The target is a DUF3237 family protein from Lachnospiraceae.

Target sequence: MKTVELKALEVMEINVECRNIIEIGGNETGYQKVFQITGGDFQGEGIRGRVVPCGADWNIKYGYHGQGYGYILETQDGIHIVIENRGMYPCGQGGETRIWTSPSFFAPTGAYEYLNYGVYAAELHDVREEEGIRVRIVVYRLM

Starting nanobody, numbered sequentially: DVQLVESGGGLVQPGGSLRLSCAASESDFELYYWAWYRQGPGEQRELVAVILTDGRENYADSVKGRFTISRDNAKNMVYLLMSNLRPEDTAVYYCNRLDSGPWGQGTQVTVSS

Here is the predicted structure of the unmutated complex.
């Protein structure tokens, strides 16, 4: 087994605000929480705007940390883009562990359509915990 | 580091045409998406057109049908053919490989009667 280096371009940084956490609870198939998305912002080169307060992160813990689901970005020129961001990582890791996810985009025809054709990785960073969760997501496009 | 040199701007009447050029000192030029941005006075930089590695073209609604982006991988050049220009197209135009930098000095396009 050998390591390789891959080039990637930072595309955007997304800050997602989740203020309502709904505990579903557990059963034999997992433990589920729902993080209601209440807003946020995003910025990158030639693209910026807000996170629409719509949708949720449908988090399921199944021996591993769960996966996020789609949310909507609204650009400053009023274009809506769906992002689906999924990840899975081992439970019980400390706060220093990098959390990687694999986002994908649905952008309409127009200037932002290029988002649909990339292969992406993202790094997640939790910002605060007691009054809700703010997640900072740095999105990279592989070259 | 990459260097970007935009050229081809100028003063033009409404309805006129210009062809912008961007020379890029990038050894992996063909592996990047390339784009044109513009920035009007006191405004934020906005994405105008993108050309992908396979030649597909994306355009902002405000320029679709009037502007054409193209690339020449052999010469490391990106172009923007601008037709039927309007006063609202007045801006400094920049090329970029859809990343956080670097930026060139841009080329001024002024559309006035």
């Amino acid at each position: 087994m050998k390591t390789v280096e891959l080039k990637a371009l930072e595309v955007m940084e997304i800050n997602v605000e989740c203020r309502n956490i709904i505990e579903i609870g557990g059963n034999e198939t997992g433990y589920q929480k729902v993080f209601q998305i209440t807003g946020g912002d995003f910025q990158g080169e030639g693209i910026r705007g807000r996170v629409v307060p719509c949708g949720a992160d449908w988090n399921i813990k199944y021996g591993y940390h769960g996966q996020g689901y789609g949310y909507i970005l609204e650009t400053q020129d009023g274009i809506h883009i769906v992002i689906e961001n999924r990840g899975m990582y081992p439970c019980g890791q400390g706060g220093e562990t990098r959390i990687w996810t694999s986002p994908s985009f649905f952008a309409p025809t127009g200037a932002y359509e290029y988002l649909n054709y990339g292969v992406y990785a993202a790094e997640l960073h939790d910002v605060r915990e007691e009054e809700g969760i703010r997640v900072r997501i740095v999105v990279y496009r592989l070259m | 580091d990459v260097q970007l040199v935009e050229s081809g701007g100028g003063l033009v009447q409404p309805g006129g045409s210009l062809r912008l050029s961007c020379a890029a000192s990038e050894s992996d030029f063909e592996l990047y998406y390339w784009a044109w941005y513009r920035q009007g006075p006191g405004e934020q930089r906005e994405l105008v057109a993108v050309i992908l590695t396979d030649g597909r073209e994306n355009y902002a609604d405000s320029v679709k049908g009037r502007f054409t982006i193209s690339r020449d991988n052999a010469k490391n050049m990106v172009y923007l053919l601008m037709s039927n220009l309007r006063p609202e197209d007045t801006a400094v135009y920049y090329c970029n490989r859809l990343d956080s930098g670097p930026w060139g000095q841009g080329t001024q396009v002024t559309v006035s009667s």

All structures and effects described here come from computation, and none was measured in an experiment.

## Tyr59 to Ile

Problem: What happens when Tyr59, in the binder's CDR2 loop, becomes Ile?

Solution: Tyr59 to Ile is far inferior by the score and is dropped. Tyr59 makes a backbone-to-backbone hydrogen bond with target Ala111, whereas the variant cannot be placed reliably on the target. Ile branches close to the main chain and may disturb that pairing.

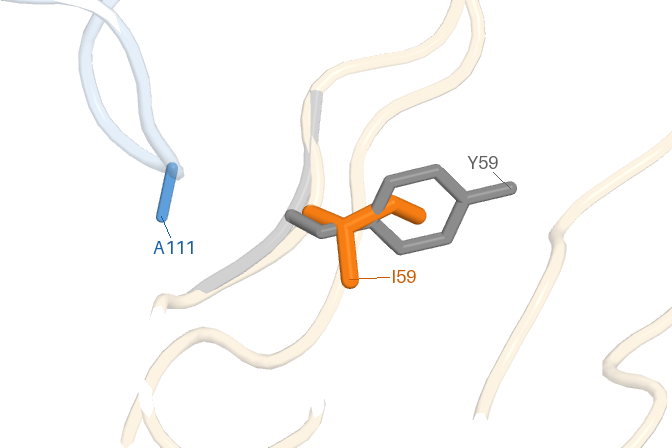
Tyr59 to Ile, laid onto the earlier pose near target Ala111, with the old side chain gray, the new one orange and the target blue. Here and below, any dashes link polar atoms that lie close in one sampled model; the text follows the consensus of the predictions, so the two can differ.

## Asn58 to Gln

Problem: How does lengthening CDR2's Asn58 to Gln affect the design?

Solution: Predicted binding is greatly reduced, so Asn stays. Asn58 rests against target Ala111 and Glu113 and hydrogen bonds to the backbone of Tyr114. Gln yields no dependable binding arrangement, possibly because its extra carbon carries the amide out of position.

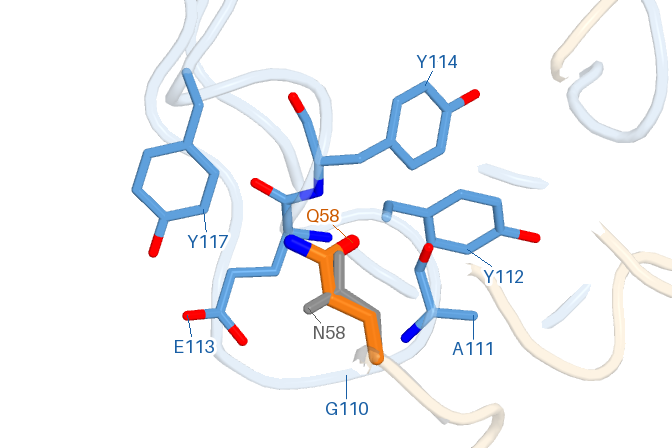
Asn58 to Gln, overlaid on the earlier pose beside target Ala111, Glu113 and Tyr114.

## Asn58 to Leu

Problem: What if the binder's Asn58 becomes Leu, similar in size but nonpolar?

Solution: The modelled interface improves, making this the best design so far. Leu58 gives up the hydrogen bond and the Ala111 contact and lies against target Glu113 and Tyr114, suggesting that hydrophobic packing suits this spot. Elsewhere, binder Tyr33 gains a hydrogen bond to the target's Tyr117 backbone and binder Trp103 meets target Glu45, while binder Arg56 loosens from Tyr117.

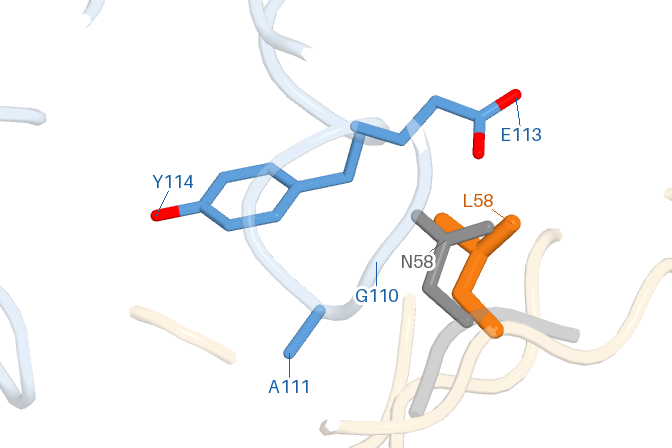
Asn58 to Leu, with target Ala111, Glu113 and Tyr114.

## Leu58 to Tyr

Problem: How does an aromatic ring fare at the same binder position?

Solution: Leu58 to Tyr is expected to hurt badly, and Leu is retained. Tyr still touches target Glu113 and Tyr114 and also reaches Tyr117, so lost contacts do not explain the result. The ring may be too bulky to sit comfortably.

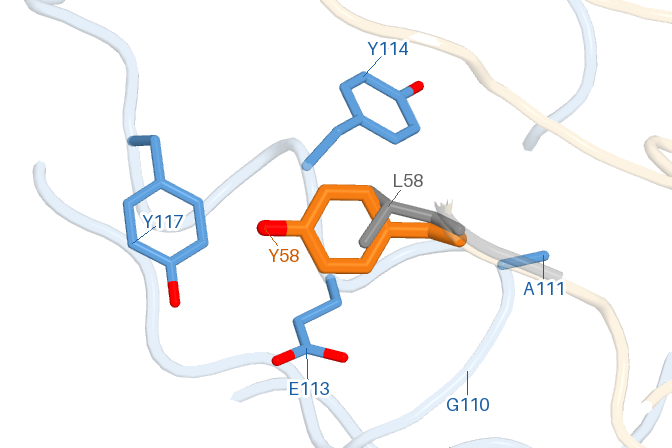
Leu58 to Tyr, with target Glu113, Tyr114 and Tyr117.

## Arg56 to Leu

Problem: What comes of changing CDR2's charged Arg56 to Leu?

Solution: The modelled interaction gets weaker, and the mutation is set aside. Arg56 only grazes target Tyr117, while Leu settles against it. That packing apparently fails to make up for the loss of a long, positively charged side chain.

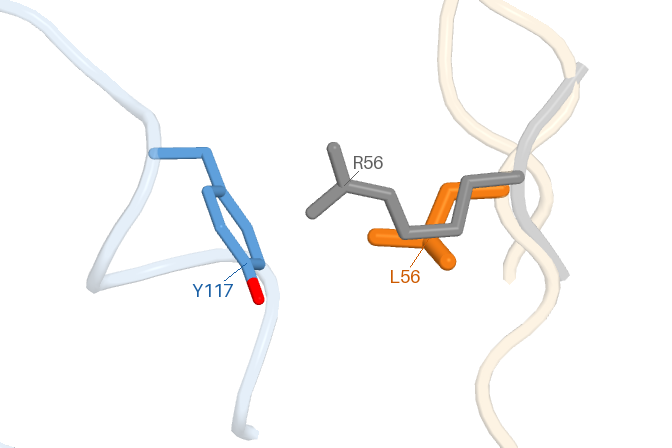
Arg56 to Leu beside target Tyr117.

## Leu31 to Asp

Problem: What does a negative charge in CDR1, from Leu31 to Asp, do?

Solution: Predicted binding is essentially unchanged, so Leu31 remains. Neither side chain keeps a steady hold on the target, which probably explains why such different chemistry matters so little.

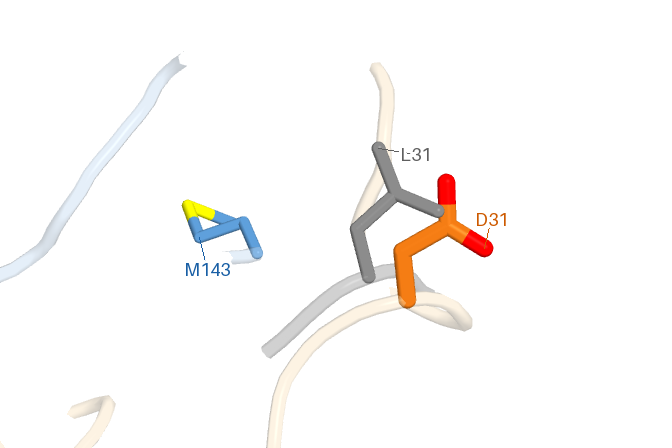
Leu31 to Asp, shown with target Met143.

## Arg56 to Tyr

Problem: How does the binder respond when Arg56 becomes Tyr?

Solution: The modelled interface deteriorates sharply, and Arg stays. Arg56 brushes target Tyr117, but with Tyr the complex has no trustworthy pose from which to read contacts. A rigid, uncharged ring may be a poor substitute for a flexible cation here.

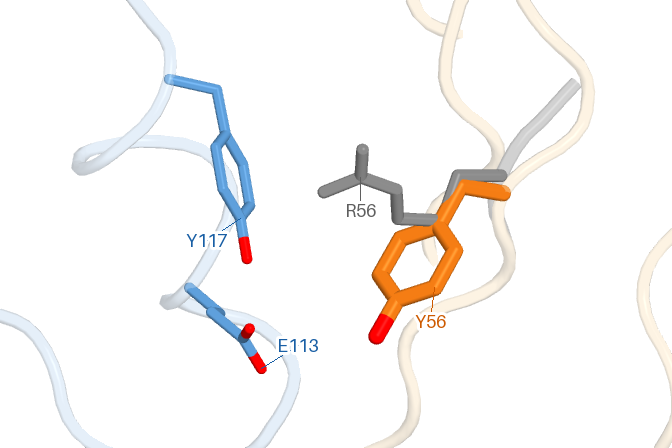
Arg56 to Tyr, with target Glu113 and Tyr117.

## Leu98 to Val

Problem: What follows from shortening Leu98, in CDR3, to Val?

Solution: Leu98 to Val is superior by the score and joins Leu58 in the best design so far. Like Leu, Val sits against target Tyr114. The neighbouring binder residue Asp99 now packs against target Val11 and Tyr114, although binder Tyr37 loses touch with target Glu45. The smaller side chain plausibly lets the loop settle closer.

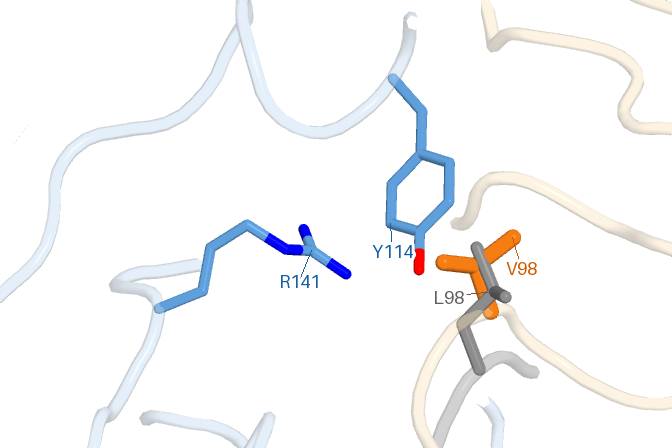
Leu98 to Val, with target Tyr114 and Arg141.

## Tyr33 to Trp

Problem: What is the effect of enlarging CDR1's Tyr33 to Trp?

Solution: The modelled interaction gets stronger, and Trp33 is carried forward. Just before this mutation, Tyr33 packs only against target Tyr114, whereas Trp spans Tyr114, Tyr117 and Arg141. The backbone of binder Val98 also gains a hydrogen bond to that arginine. The broad indole ring seems well matched to a patch of aromatic rings and a flat, charged group.

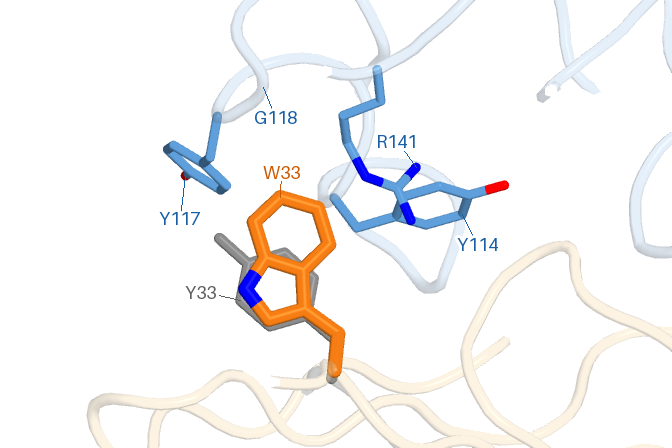
Tyr33 to Trp, with target Tyr114, Tyr117 and Arg141.

## Asp99 to Asn

Problem: What if CDR3's Asp99 becomes Asn, keeping its shape without its charge?

Solution: The variant is about level by the score and is not adopted. Both residues touch target Val11 and Tyr114 and hydrogen bond to the latter. The salt bridge to target Arg141 becomes a hydrogen bond, which appears to be an adequate replacement. Binder Arg45 loses its backbone hydrogen bond to target Gln76 with no evident net cost.

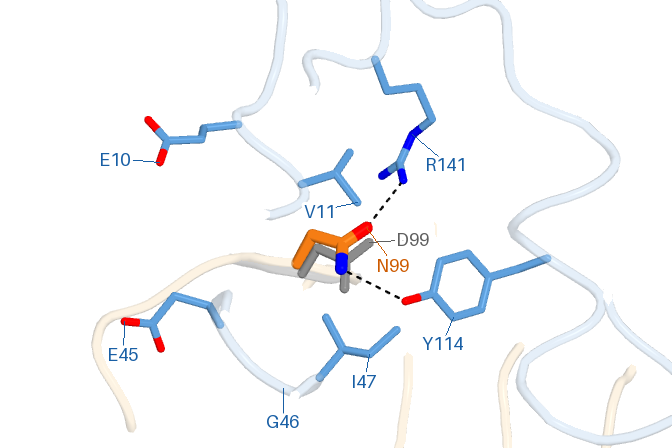
Asp99 to Asn, with target residues including Val11, Tyr114 and Arg141.

## Leu58 to Ala

Problem: How does trimming the binder's Leu58 to Ala turn out?

Solution: Predicted binding is much reduced, so Leu is kept. Ala still touches target Glu113 but no longer reaches Tyr114. Binder Asp99 also stops packing against Tyr114, and binder Val98 loses its hydrogen bond to target Arg141. A new contact between binder Trp33 and target Gly118 does not compensate. With Tyr also faring poorly, position 58 seems to favor an intermediate size.

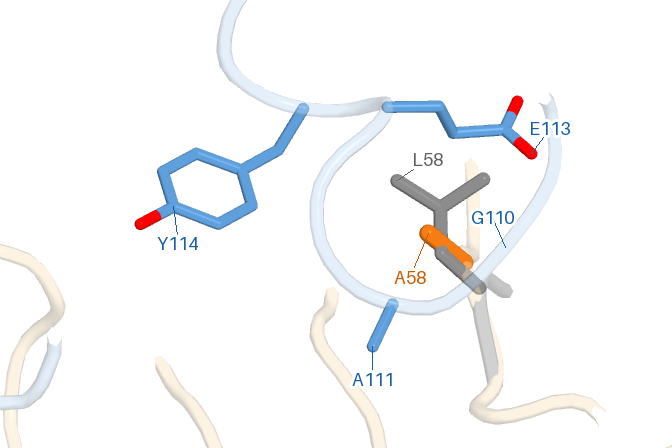
Leu58 to Ala, with target Ala111, Glu113 and Tyr114.

## Arg56 to Lys

Problem: What happens when the binder's Arg56 becomes Lys, another cation?

Solution: The modelled interaction holds about steady, and Arg remains. In the best design so far, Arg56 both lies against target Tyr117 and hydrogen bonds to it. Lys keeps only the packing, and the bond from binder Arg45 to target Gln76 is lost too. Since Leu and Tyr fare worse, positive charge or flexibility probably matters more than the hydrogen bond.

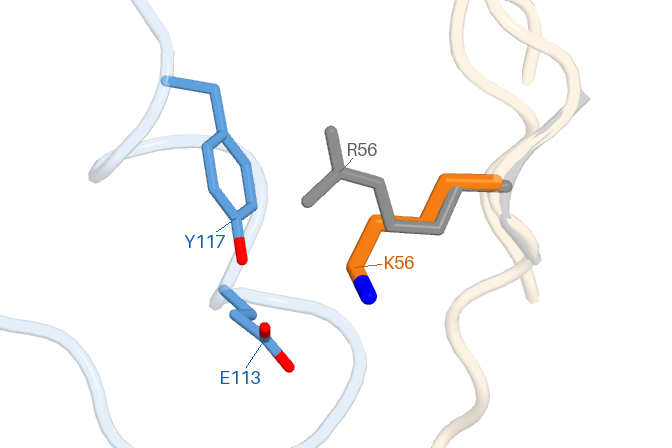
Arg56 to Lys, with target Glu113 and Tyr117.

## Gly101 to Phe

Problem: What does adding a ring to CDR3, through Gly101 to Phe, bring?

Solution: This mutation is expected to hurt and is left out. Gly101 scarcely meets target Glu45, while Phe presses against it, and binder Tyr32 gains a hydrogen bond to target Lys7. However, binder Asp99 shifts from target Val11 to Leu9, and the backbones of binder Arg45 and Val98 lose their bonds to target Gln76 and Arg141. The added bulk may push the loop out of place.

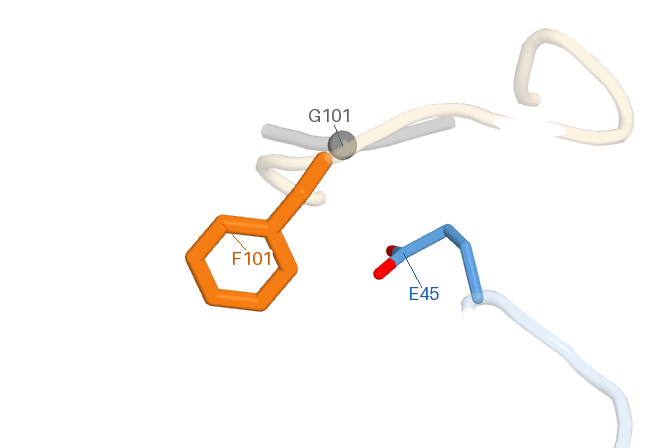
Gly101 to Phe beside target Glu45.

## Tyr59 to Arg

Problem: How does the design fare when the binder's Tyr59 becomes Arg?

Solution: Predicted binding is about the same, so Tyr stays. The backbone hydrogen bond with target Ala111 survives. Binder Arg45 gains a salt bridge and a hydrogen bond with target Glu45, plus a hydrogen bond with target Arg48, without net benefit. The ring at position 59 thus seems dispensable, and Arg, unlike Ile, has no branch next to the backbone.

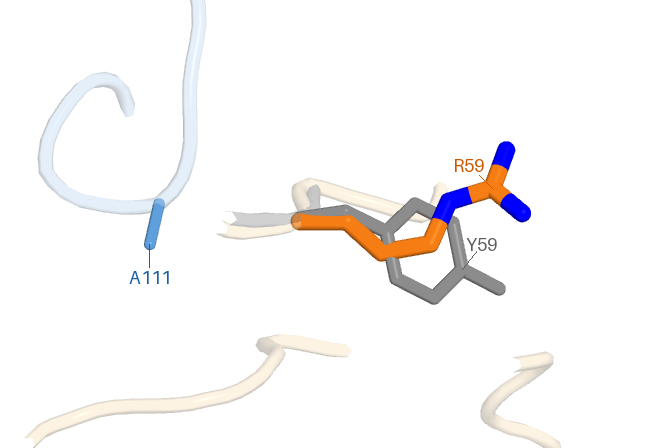
Tyr59 to Arg beside target Ala111.

## Asp99 to Gln

Problem: What results from changing the binder's Asp99 to the longer, neutral Gln?

Solution: The modelled interface deteriorates, and Asp is retained. Gln still touches target Val11 and Tyr114 and trades the Arg141 salt bridge for a hydrogen bond, but it loses the hydrogen bond to Tyr114. Binder Trp33 also parts from Arg141. In the binder's framework, Gln44 and Arg45 leave target Gln76 for target Arg48 and Glu45, respectively. Because Asn is tolerated, length is a likelier cause than charge.

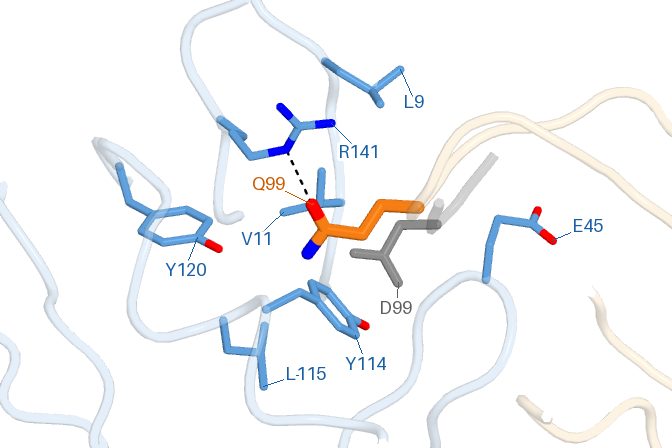
Asp99 to Gln, with target residues including Val11, Tyr114 and Arg141.

## What the predictions favor

The best design overall combines Asn58 to Leu, Leu98 to Val and Tyr33 to Trp. It is far superior to the start by the score, and its interface is predicted with confidence.

Final sequence: DVQLVESGGGLVQPGGSLRLSCAASESDFELYWWAWYRQGPGEQRELVAVILTDGRELYADSVKGRFTISRDNAKNMVYLLMSNLRPEDTAVYYCNRVDSGPWGQGTQVTVSS

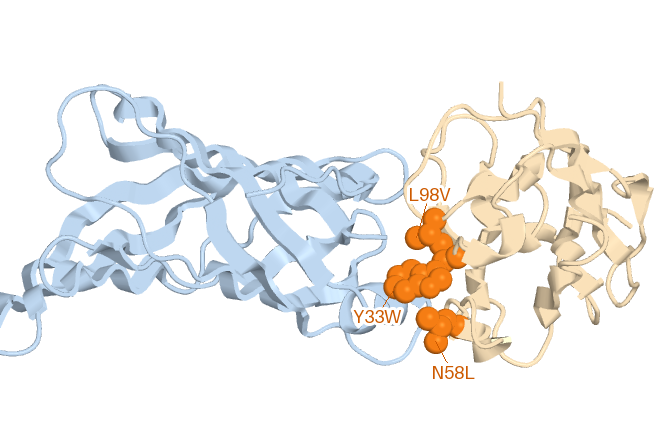
The whole final complex, with the target pale blue, the binder pale orange and the side chains that differ from the start as orange spheres.

The modelled interface centres on target Tyr114, which is surrounded by binder Trp33, Leu47, Val50, Leu58, Val98 and Asp99. Target Tyr117 meets binder Trp33, Leu52 and Arg56, while target Arg141 engages binder Trp33, Asp99 and the Val98 backbone. Further support comes from a salt bridge between binder Asp28 and target Lys7, and from framework contacts with target Glu45, Gly46 and Gln76.

In the binder, the predictions favor a broad aromatic at 33, a medium-sized hydrophobic residue at 58 and a compact one at 98. They also favor a short hydrogen-bonding residue, Asp or Asn, at 99 and a flexible cation, Arg or Lys, at 56. Position 59 contacts the target through its backbone and accepts Tyr or Arg.

They disfavor Gln, Tyr or Ala at 58, Leu or Tyr at 56, Ile at 59, Gln at 99 and Phe at 101. Several of these add contacts and still lower predicted binding, so fit around target Tyr114 and Arg141 appears to be a better guide than extra contact alone.